The starting design is an antibody Fv with no reliably modelled position on its target, a bacterial KTSC domain-containing protein.

Target sequence: MKRRPVSSSSLASVGYDEPTSTLEIEFTSGSVYQYFDVPAEVYSDLMSASCLGRFFSRRVRGRYRYLPL

Starting design: VH: EVQLLESGGGVVQPGGSLRLSCAASGFTIYDYTMNWVRQAPGRGLEWVSAIIALSDITYYADSVKGRFTISRDNSKNTLYLQMNSLRAEDTAVYYCAKGGDEHGGRSGEHYLDYWGQGTLVTVSS VL: DIVMTQSPLSLPVTPGEPASISCRSSQSLQVKQGINFLDWYLQKPGQSPQLLIYLASKRYSGVPDRFSGSGSGTDFTLKISRVEAEDVGVYYCMQHRKFTYTFGQGTRLEIK

Folding the sequences together gives this model.
Amino acid sequence: MKRRPVSSSSLASVGYDEPTSTLEIEFTSGSVYQYFDVPAEVYSDLMSASCLGRFFSRRVRGRYRYLPL
Amino acid sequence: EVQLLESGGGVVQPGGSLRLSCAASGFTIYDYTMNWVRQAPGRGLEWVSAIIALSDITYYADSVKGRFTISRDNSKNTLYLQMNSLRAEDTAVYYCAKGGDEHGGRSGEHYLDYWGQGTLVTVSS
Amino acid sequence: DIVMTQSPLSLPVTPGEPASISCRSSQSLQVKQGINFLDWYLQKPGQSPQLLIYLASKRYSGVPDRFSGSGSGTDFTLKISRVEAEDVGVYYCMQHRKFTYTFGQGTRLEIK
């Protein structure tokens, strides 16, 4: 999945595939995860957030089924 | 070595409360999704609850939602299940189970790779 | 909730013979990347459950190679190429595609 680099202390890049509702996040640690059944509005809000790391912790972490890559 | 040791089971009246504990060693429980799974006598496995790795996010089976609370104490490396308003159908062996290892494949914290020995909860009048 | 249905529920087997257990889900367990969120567990008599197969087809560490998993989407199979006495117990499939996680009702494998 294509990812955009982001400015965050914990997230390195973020991608989204709307047909599958799949959010992909690369962390600054080098880990990459896919999050499933993520609404497009959650992706849009993440990319518009003033602090992507806090948004991730509050709106994404633990709320969607995920796998490491 | 990873070990999980459940305790706190016993006999309780309907409507009563119990708190189960699961002492973990060989890993840091905060880093993994932790689960409670139960098995009524002579019956199959039923997933009960989970607390998600690196967060305070929790999930519950519909059969226990509103009555059971999963939590952990990271300083004691211990998982808890607070069970309130107990019913006869809650009678079971309760297992704690560790979510998977990041090195163990693509399912990370979700397959249940280590299980405790279980603790018996009996709800009877 | 995703309903998991196993068959058969009871499986008597002669030692050395193959065994096959089916698991069907009420919803697809597969994502676009081809990954299926289905595990297989064994509970031997008097023991806690143990993981055998994860992601439909991957053997967990220490599991003998006579155990194999296959299937995708809604239909999954656990196979034992040659049943041994130590394989006696109840086999469960479990989905973790979506909370709430759910188990199949179990298949009791016995030596006849």

All structures here are predicted, and the binding outcomes are computed from them rather than measured. HC and LC mark the binder's heavy and light chains, each numbered sequentially.

## Variant 1: LC 37

Problem: Which binds more strongly, LC Phe37Ile or the starting design?

Solution: The starting design is predicted to, so it stays. An aromatic ring gives way to a smaller, branched side chain, but neither model offers dependable contacts to explain the loss.

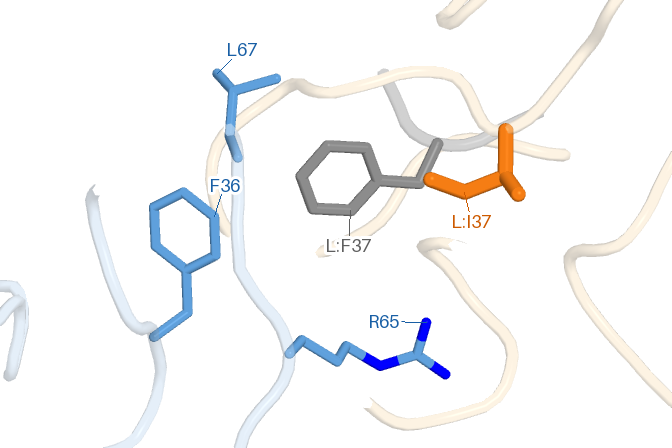
LC Phe37Ile, old side chain gray and new orange, with target Phe36, Arg65 and Leu67 in blue. The close-ups each come from a single predicted structure, whose polar contacts are dashed; the discussion ignores those that don't recur across predictions.

## Variant 2: HC 52, 53, 106

Problem: Does binding get worse or better with HC Ile52Gln, Ala53Val and Arg106Tyr?

Solution: Worse, by prediction, so they are dropped. CDR-H2 gains polarity and bulk while CDR-H3 loses a charge. Placement remains uncertain, leaving the cause unknown.

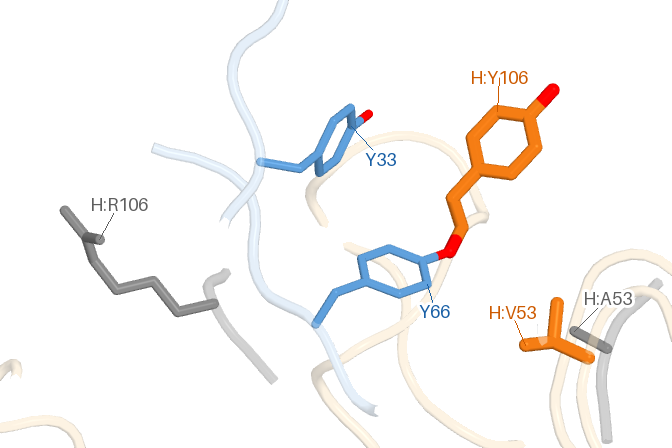
HC Arg106Tyr and Ala53Val, overlaid in the new pose, with target Tyr33 and Tyr66.

## Variant 3: HC 109, LC 31, 33

Problem: Are HC Glu109Asp, LC Val31Thr and LC Gln33Ala harmful or helpful?

Solution: Helpful, the prediction suggests, and this becomes the current lead. A defined pose emerges: HC Asp109, the shorter acid, forms a salt bridge with target Arg65 and rests against Tyr66. LC Thr31 meets target Phe36 and Asp37, while little LC Ala33 fits against that same ring. No mutation can be credited alone.

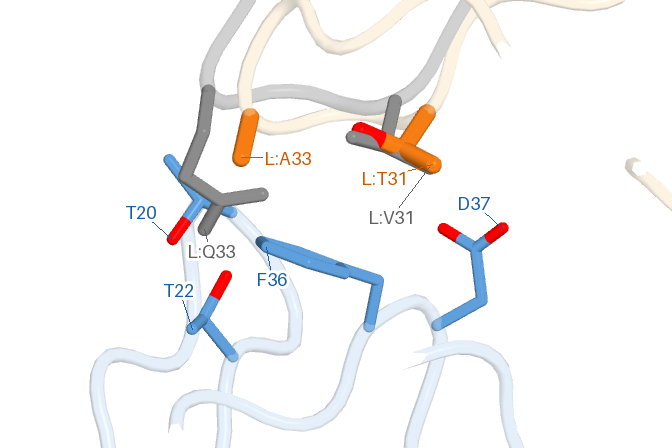
LC Gln33Ala and Val31Thr, overlaid in the new pose, with target Phe36 and Asp37.

## Variant 4: HC 54

Problem: What binding outcome is expected from HC Leu54Ser?

Solution: Predicted binding is comparable, so the lead stays. Serine keeps leucine's contact with target Arg61 and adds a backbone hydrogen bond, without evident benefit.

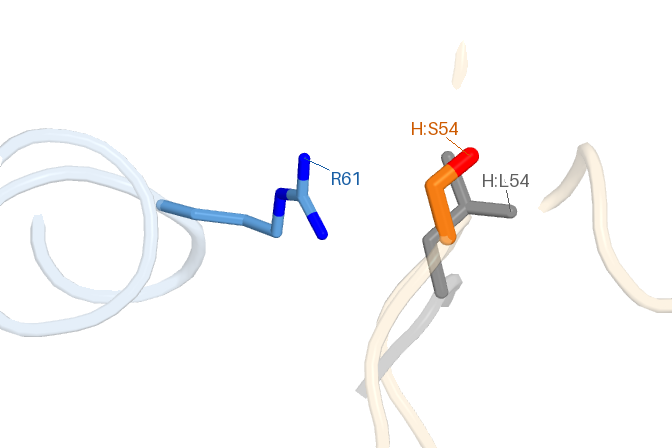
HC Leu54Ser with target Arg61.

## Variant 5: HC 110, LC 31

Problem: What do HC His110Tyr and LC Thr31Lys do to affinity?

Solution: They sharply lower predicted affinity and are discarded. In the lead, the histidine touches target Leu67, and the threonine touches target Phe36 and Asp37. The variant has no dependable pose, perhaps because one or both larger replacements crowd these spots.

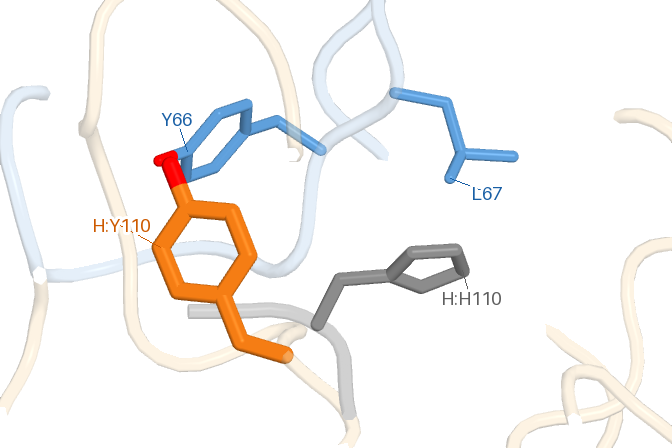
HC His110Tyr, overlaid in the earlier pose, with target Tyr66 and Leu67.

## Variant 6: HC 54, LC 37

Problem: How does HC Leu54Val with LC Phe37Tyr rank against the current lead?

Solution: The lead is predicted to bind far more strongly and stays. Its leucine meets target Arg61, and its phenylalanine lies against target Phe36 and Arg65. The variant cannot be placed reliably. Burying tyrosine's hydroxyl may be costly, though valine could also contribute.

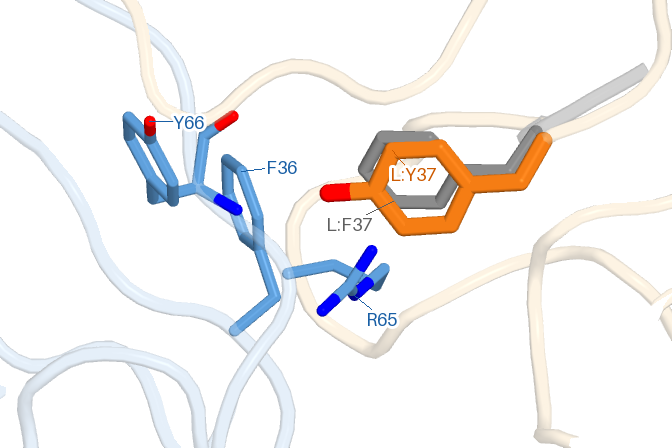
LC Phe37Tyr, overlaid in the earlier pose, with target Phe36, Arg65 and Tyr66.

## Variant 7: HC 57, 109, LC 35

Problem: Is binding worse or better with HC Ile57Gln, HC Asp109Trp and LC Ile35Phe?

Solution: Worse, as modelled, and none is kept. In the lead, HC Ile57 touches target Arg63, and LC Ile35 touches target Phe36 and Leu67. The pose now becomes uncertain. Tryptophan cannot replace aspartate's salt bridge to target Arg65, which is one plausible cause.

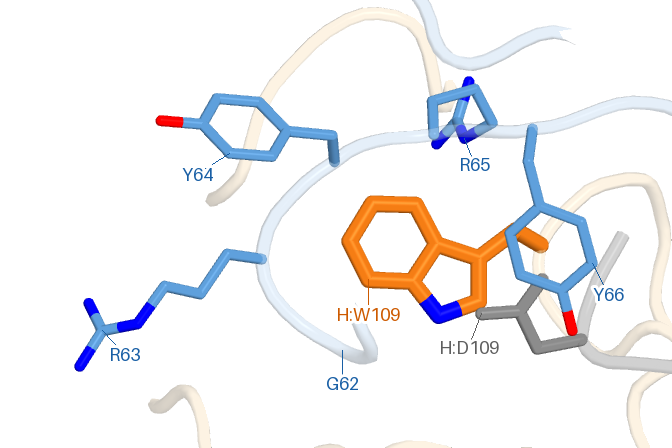
HC Asp109Trp with target Gly62 through Tyr66.

## Variant 8: HC 57, LC 32

Problem: Are HC Ile57Leu and LC Lys32Thr harmful or helpful?

Solution: Neither, by prediction, so the lead is unchanged. Leucine keeps contact with target Arg63 and reaches Gly62. Threonine retains lysine's contacts with target Thr20 and Asp37, adding hydrogen bonds to both, and HC His110 gains target Tyr66 and Pro68. Extra contacts need not pay, possibly because new hydrogen bonds replace ones to water.

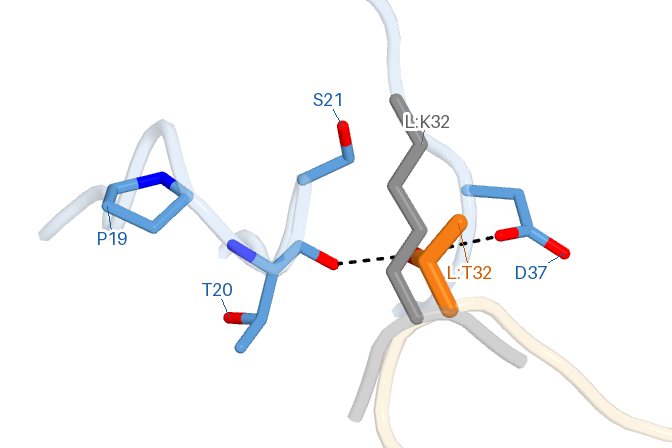
LC Lys32Thr with target Thr20 and Asp37.

## Variant 9: HC 102, LC 101

Problem: What outcome is expected from HC Glu102Phe with LC Tyr101Glu?

Solution: Predicted binding is much improved, making this the current lead. At LC 101, a hydrogen bond to target Arg65 becomes a salt bridge. HC 102, previously without a stable partner, only grazes target Tyr33. LC Lys98 gains a backbone hydrogen bond to target Arg65, while HC Ile57 and LC Phe99 reach target Gly62. A second acid beside the positive arginine plausibly helps, but the mutations are not separated.

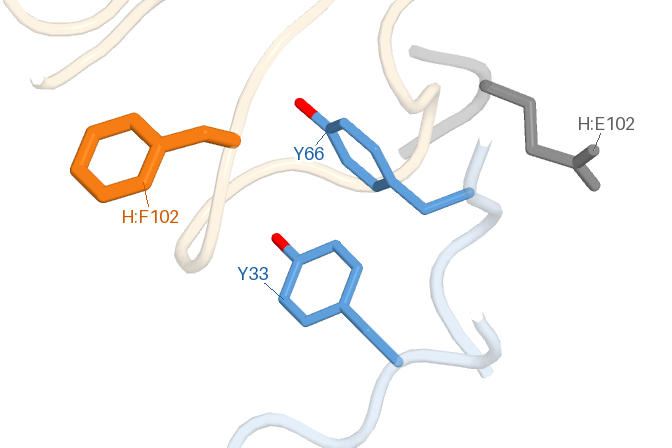
HC Glu102Phe, overlaid in the new pose, with target Tyr33 and Tyr66.

## Variant 10: HC 103, LC 101

Problem: What do HC His103Tyr and LC Glu101Tyr do to affinity?

Solution: They greatly lower computed affinity and are dropped. HC 103, previously unengaged, reaches target Pro68 and Leu69, but LC 101's salt bridge reverts to a hydrogen bond. LC Lys98 loses its bond to target Arg65, and LC Phe99 leaves target Gly62 and Arg63, suggesting a loosened CDR-L3.

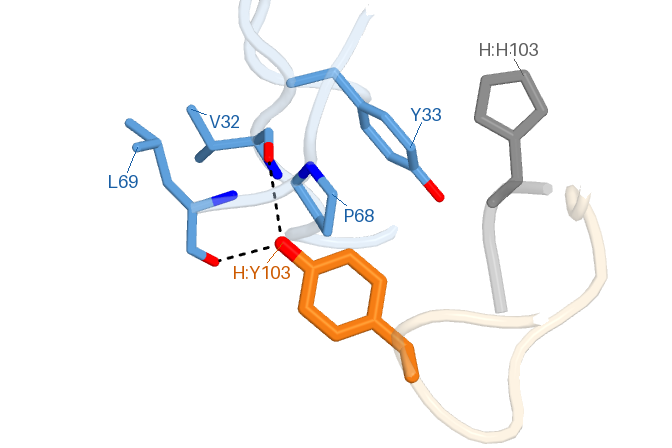
HC His103Tyr, overlaid in the new pose, with target Pro68 and Leu69.

## Variant 11: HC 103, LC 33, 101

Problem: Which binds more strongly, the current lead or HC His103Glu with LC Ala33Lys and Glu101Tyr?

Solution: The lead, by a wide predicted margin, so it stays. HC Glu103 merely brushes target Pro68, and LC Lys33 keeps alanine's contact with target Phe36. Despite gains elsewhere, LC 101's salt bridge and LC Lys98's backbone bond to target Arg65 disappear again. The repetition points to the missing acid without isolating it.

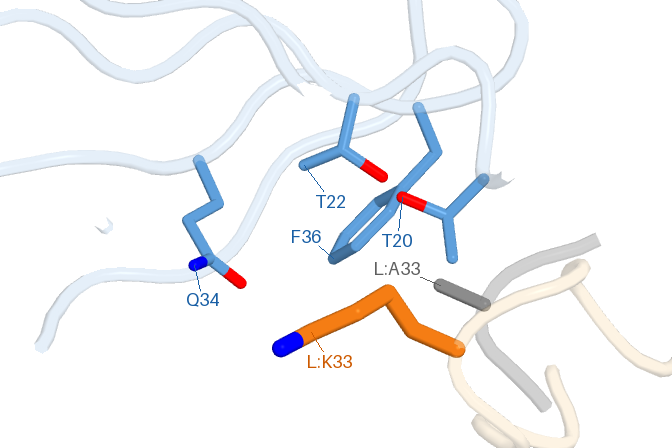
LC Ala33Lys with target Gln34 and Phe36.

## Variant 12: LC 55, 99

Problem: Does binding get worse or better with LC Leu55Ala and Phe99Tyr?

Solution: Far worse, by prediction, and neither is kept. Alanine loses leucine's contact with target Leu67. Phenylalanine lies along target Gly62 through Arg65, whereas tyrosine retains only Arg65. Lost packing at either site could be responsible.

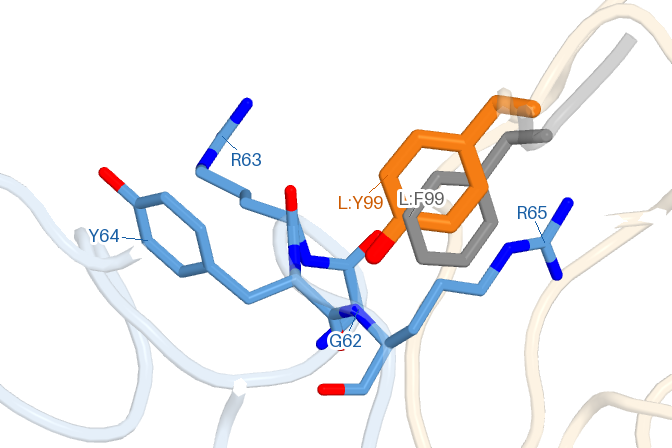
LC Phe99Tyr with target Gly62 through Arg65.

## Variant 13: HC 103, LC 33, 96

Problem: Are HC His103Pro, LC Ala33Lys and LC His96Ser harmful or helpful?

Solution: Harmful, as computed, so the lead stands. HC 103 still lacks a steady partner, and LC Ser96 preserves the backbone bond to target Arg65. LC Lys33 adds target Gln34, while LC Thr31 loses target Asp37. These shifts do not clearly explain the decline.

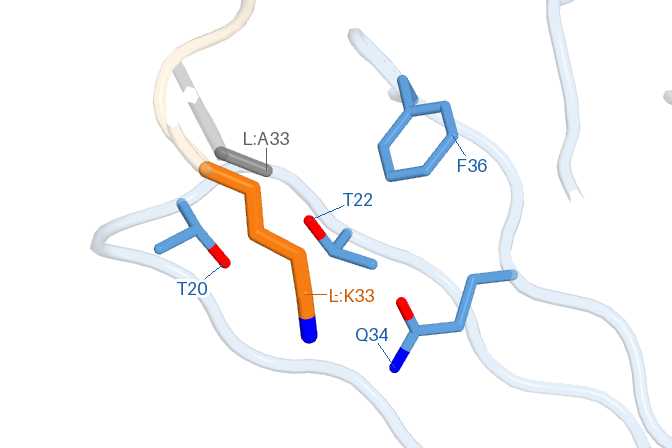
LC Ala33Lys with target Thr20, Thr22, Gln34 and Phe36.

## Variant 14: LC 97

Problem: What binding outcome is expected from LC Arg97Tyr?

Solution: A large predicted improvement, and this becomes the current lead. A salt bridge with target Asp37 becomes a hydrogen bond, which alone does not explain the gain. Removing positive charge from a loop that engages target Arg65 may help.

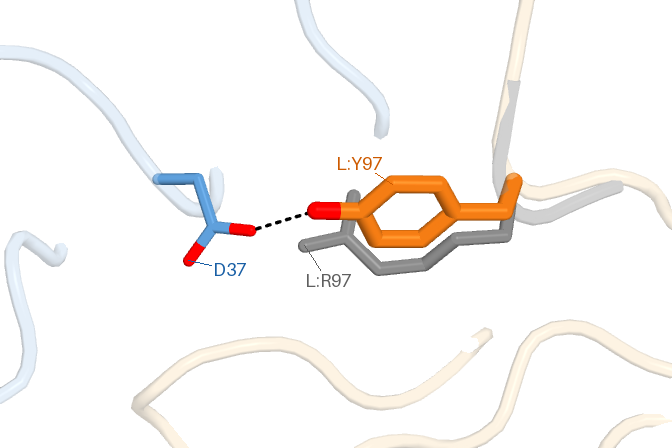
LC Arg97Tyr with target Asp37.

## Variant 15: HC 109, LC 33

Problem: What do HC Asp109Phe and LC Ala33Asn do to affinity?

Solution: They lower predicted affinity steeply and are discarded. Phenylalanine touches target Arg65, Tyr66 and Leu67 but forfeits the salt bridge. Asparagine keeps target Phe36 and adds Thr20, while LC Phe99 loses target Gly62 through Tyr64. As with tryptophan, aromatic bulk may be a poor substitute for charge.

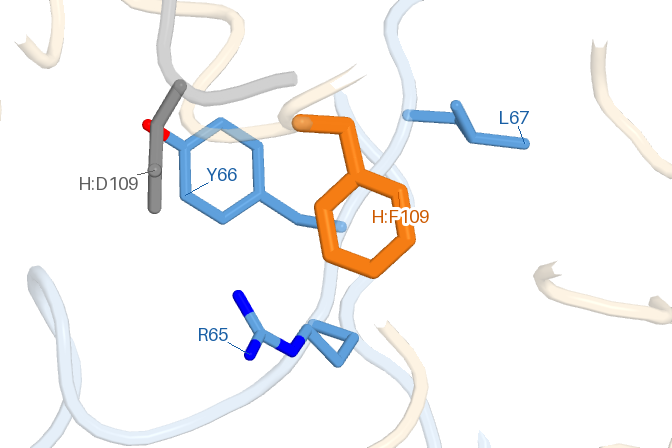
HC Asp109Phe with target Arg65, Tyr66 and Leu67.

## Variant 16: LC 37

Problem: Which binds more strongly, LC Phe37Met or the current lead?

Solution: The lead is predicted to be far stronger and stays. Methionine keeps target Phe36 and Arg65 but loses Leu67, and new HC contacts do not compensate. A flat, nonpolar ring probably fills this space better than a flexible chain.

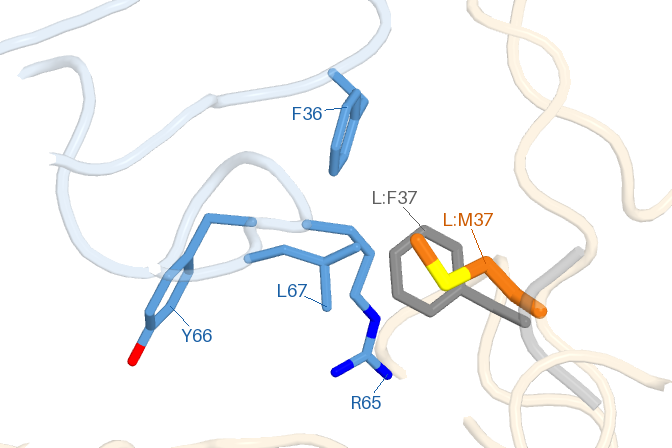
LC Phe37Met with target Phe36, Arg65 and Leu67.

## What the target wants

The best design is variant 14, predicted to bind far better than the start. It carries HC Glu102Phe and Glu109Asp with LC Val31Thr, Gln33Ala, Arg97Tyr and Tyr101Glu.

Final design: VH: EVQLLESGGGVVQPGGSLRLSCAASGFTIYDYTMNWVRQAPGRGLEWVSAIIALSDITYYADSVKGRFTISRDNSKNTLYLQMNSLRAEDTAVYYCAKGGDFHGGRSGDHYLDYWGQGTLVTVSS VL: DIVMTQSPLSLPVTPGEPASISCRSSQSLQTKAGINFLDWYLQKPGQSPQLLIYLASKRYSGVPDRFSGSGSGTDFTLKISRVEAEDVGVYYCMQHYKFTETFGQGTRLEIK

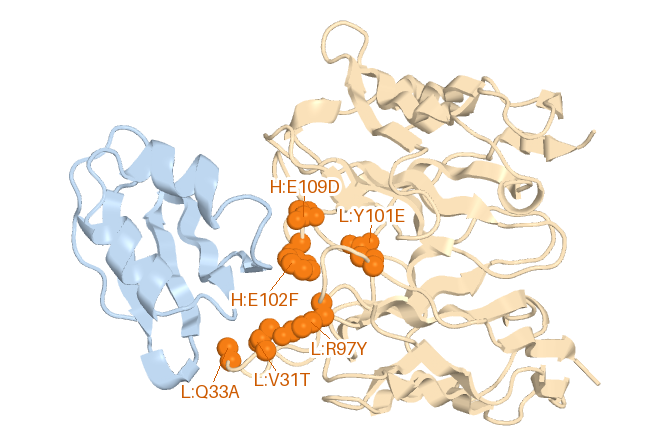
The final complex, target pale blue and binder pale orange, with side chains changed from the start as orange spheres.

The predictions favor surrounding target Arg65 with acids at HC 109 and LC 101, supported by backbone hydrogen bonds from LC 96 and 98. They also favor nonpolar cover: LC Ile35 and Phe37 span target Phe36 and Leu67, LC Leu55 and HC Phe102 meet that leucine, and LC Phe99 follows target Gly62 through Arg65. Small residues at LC 31 and 33 appear to suit target Phe36, and tyrosine is preferred to arginine at LC 97, opposite target Asp37.

The predictions argue most directly against replacing LC Phe37. Combined mutations also caution against swapping either acid for an aromatic residue, enlarging LC 31 or 33, shrinking LC 55, or adding a hydroxyl at LC 99.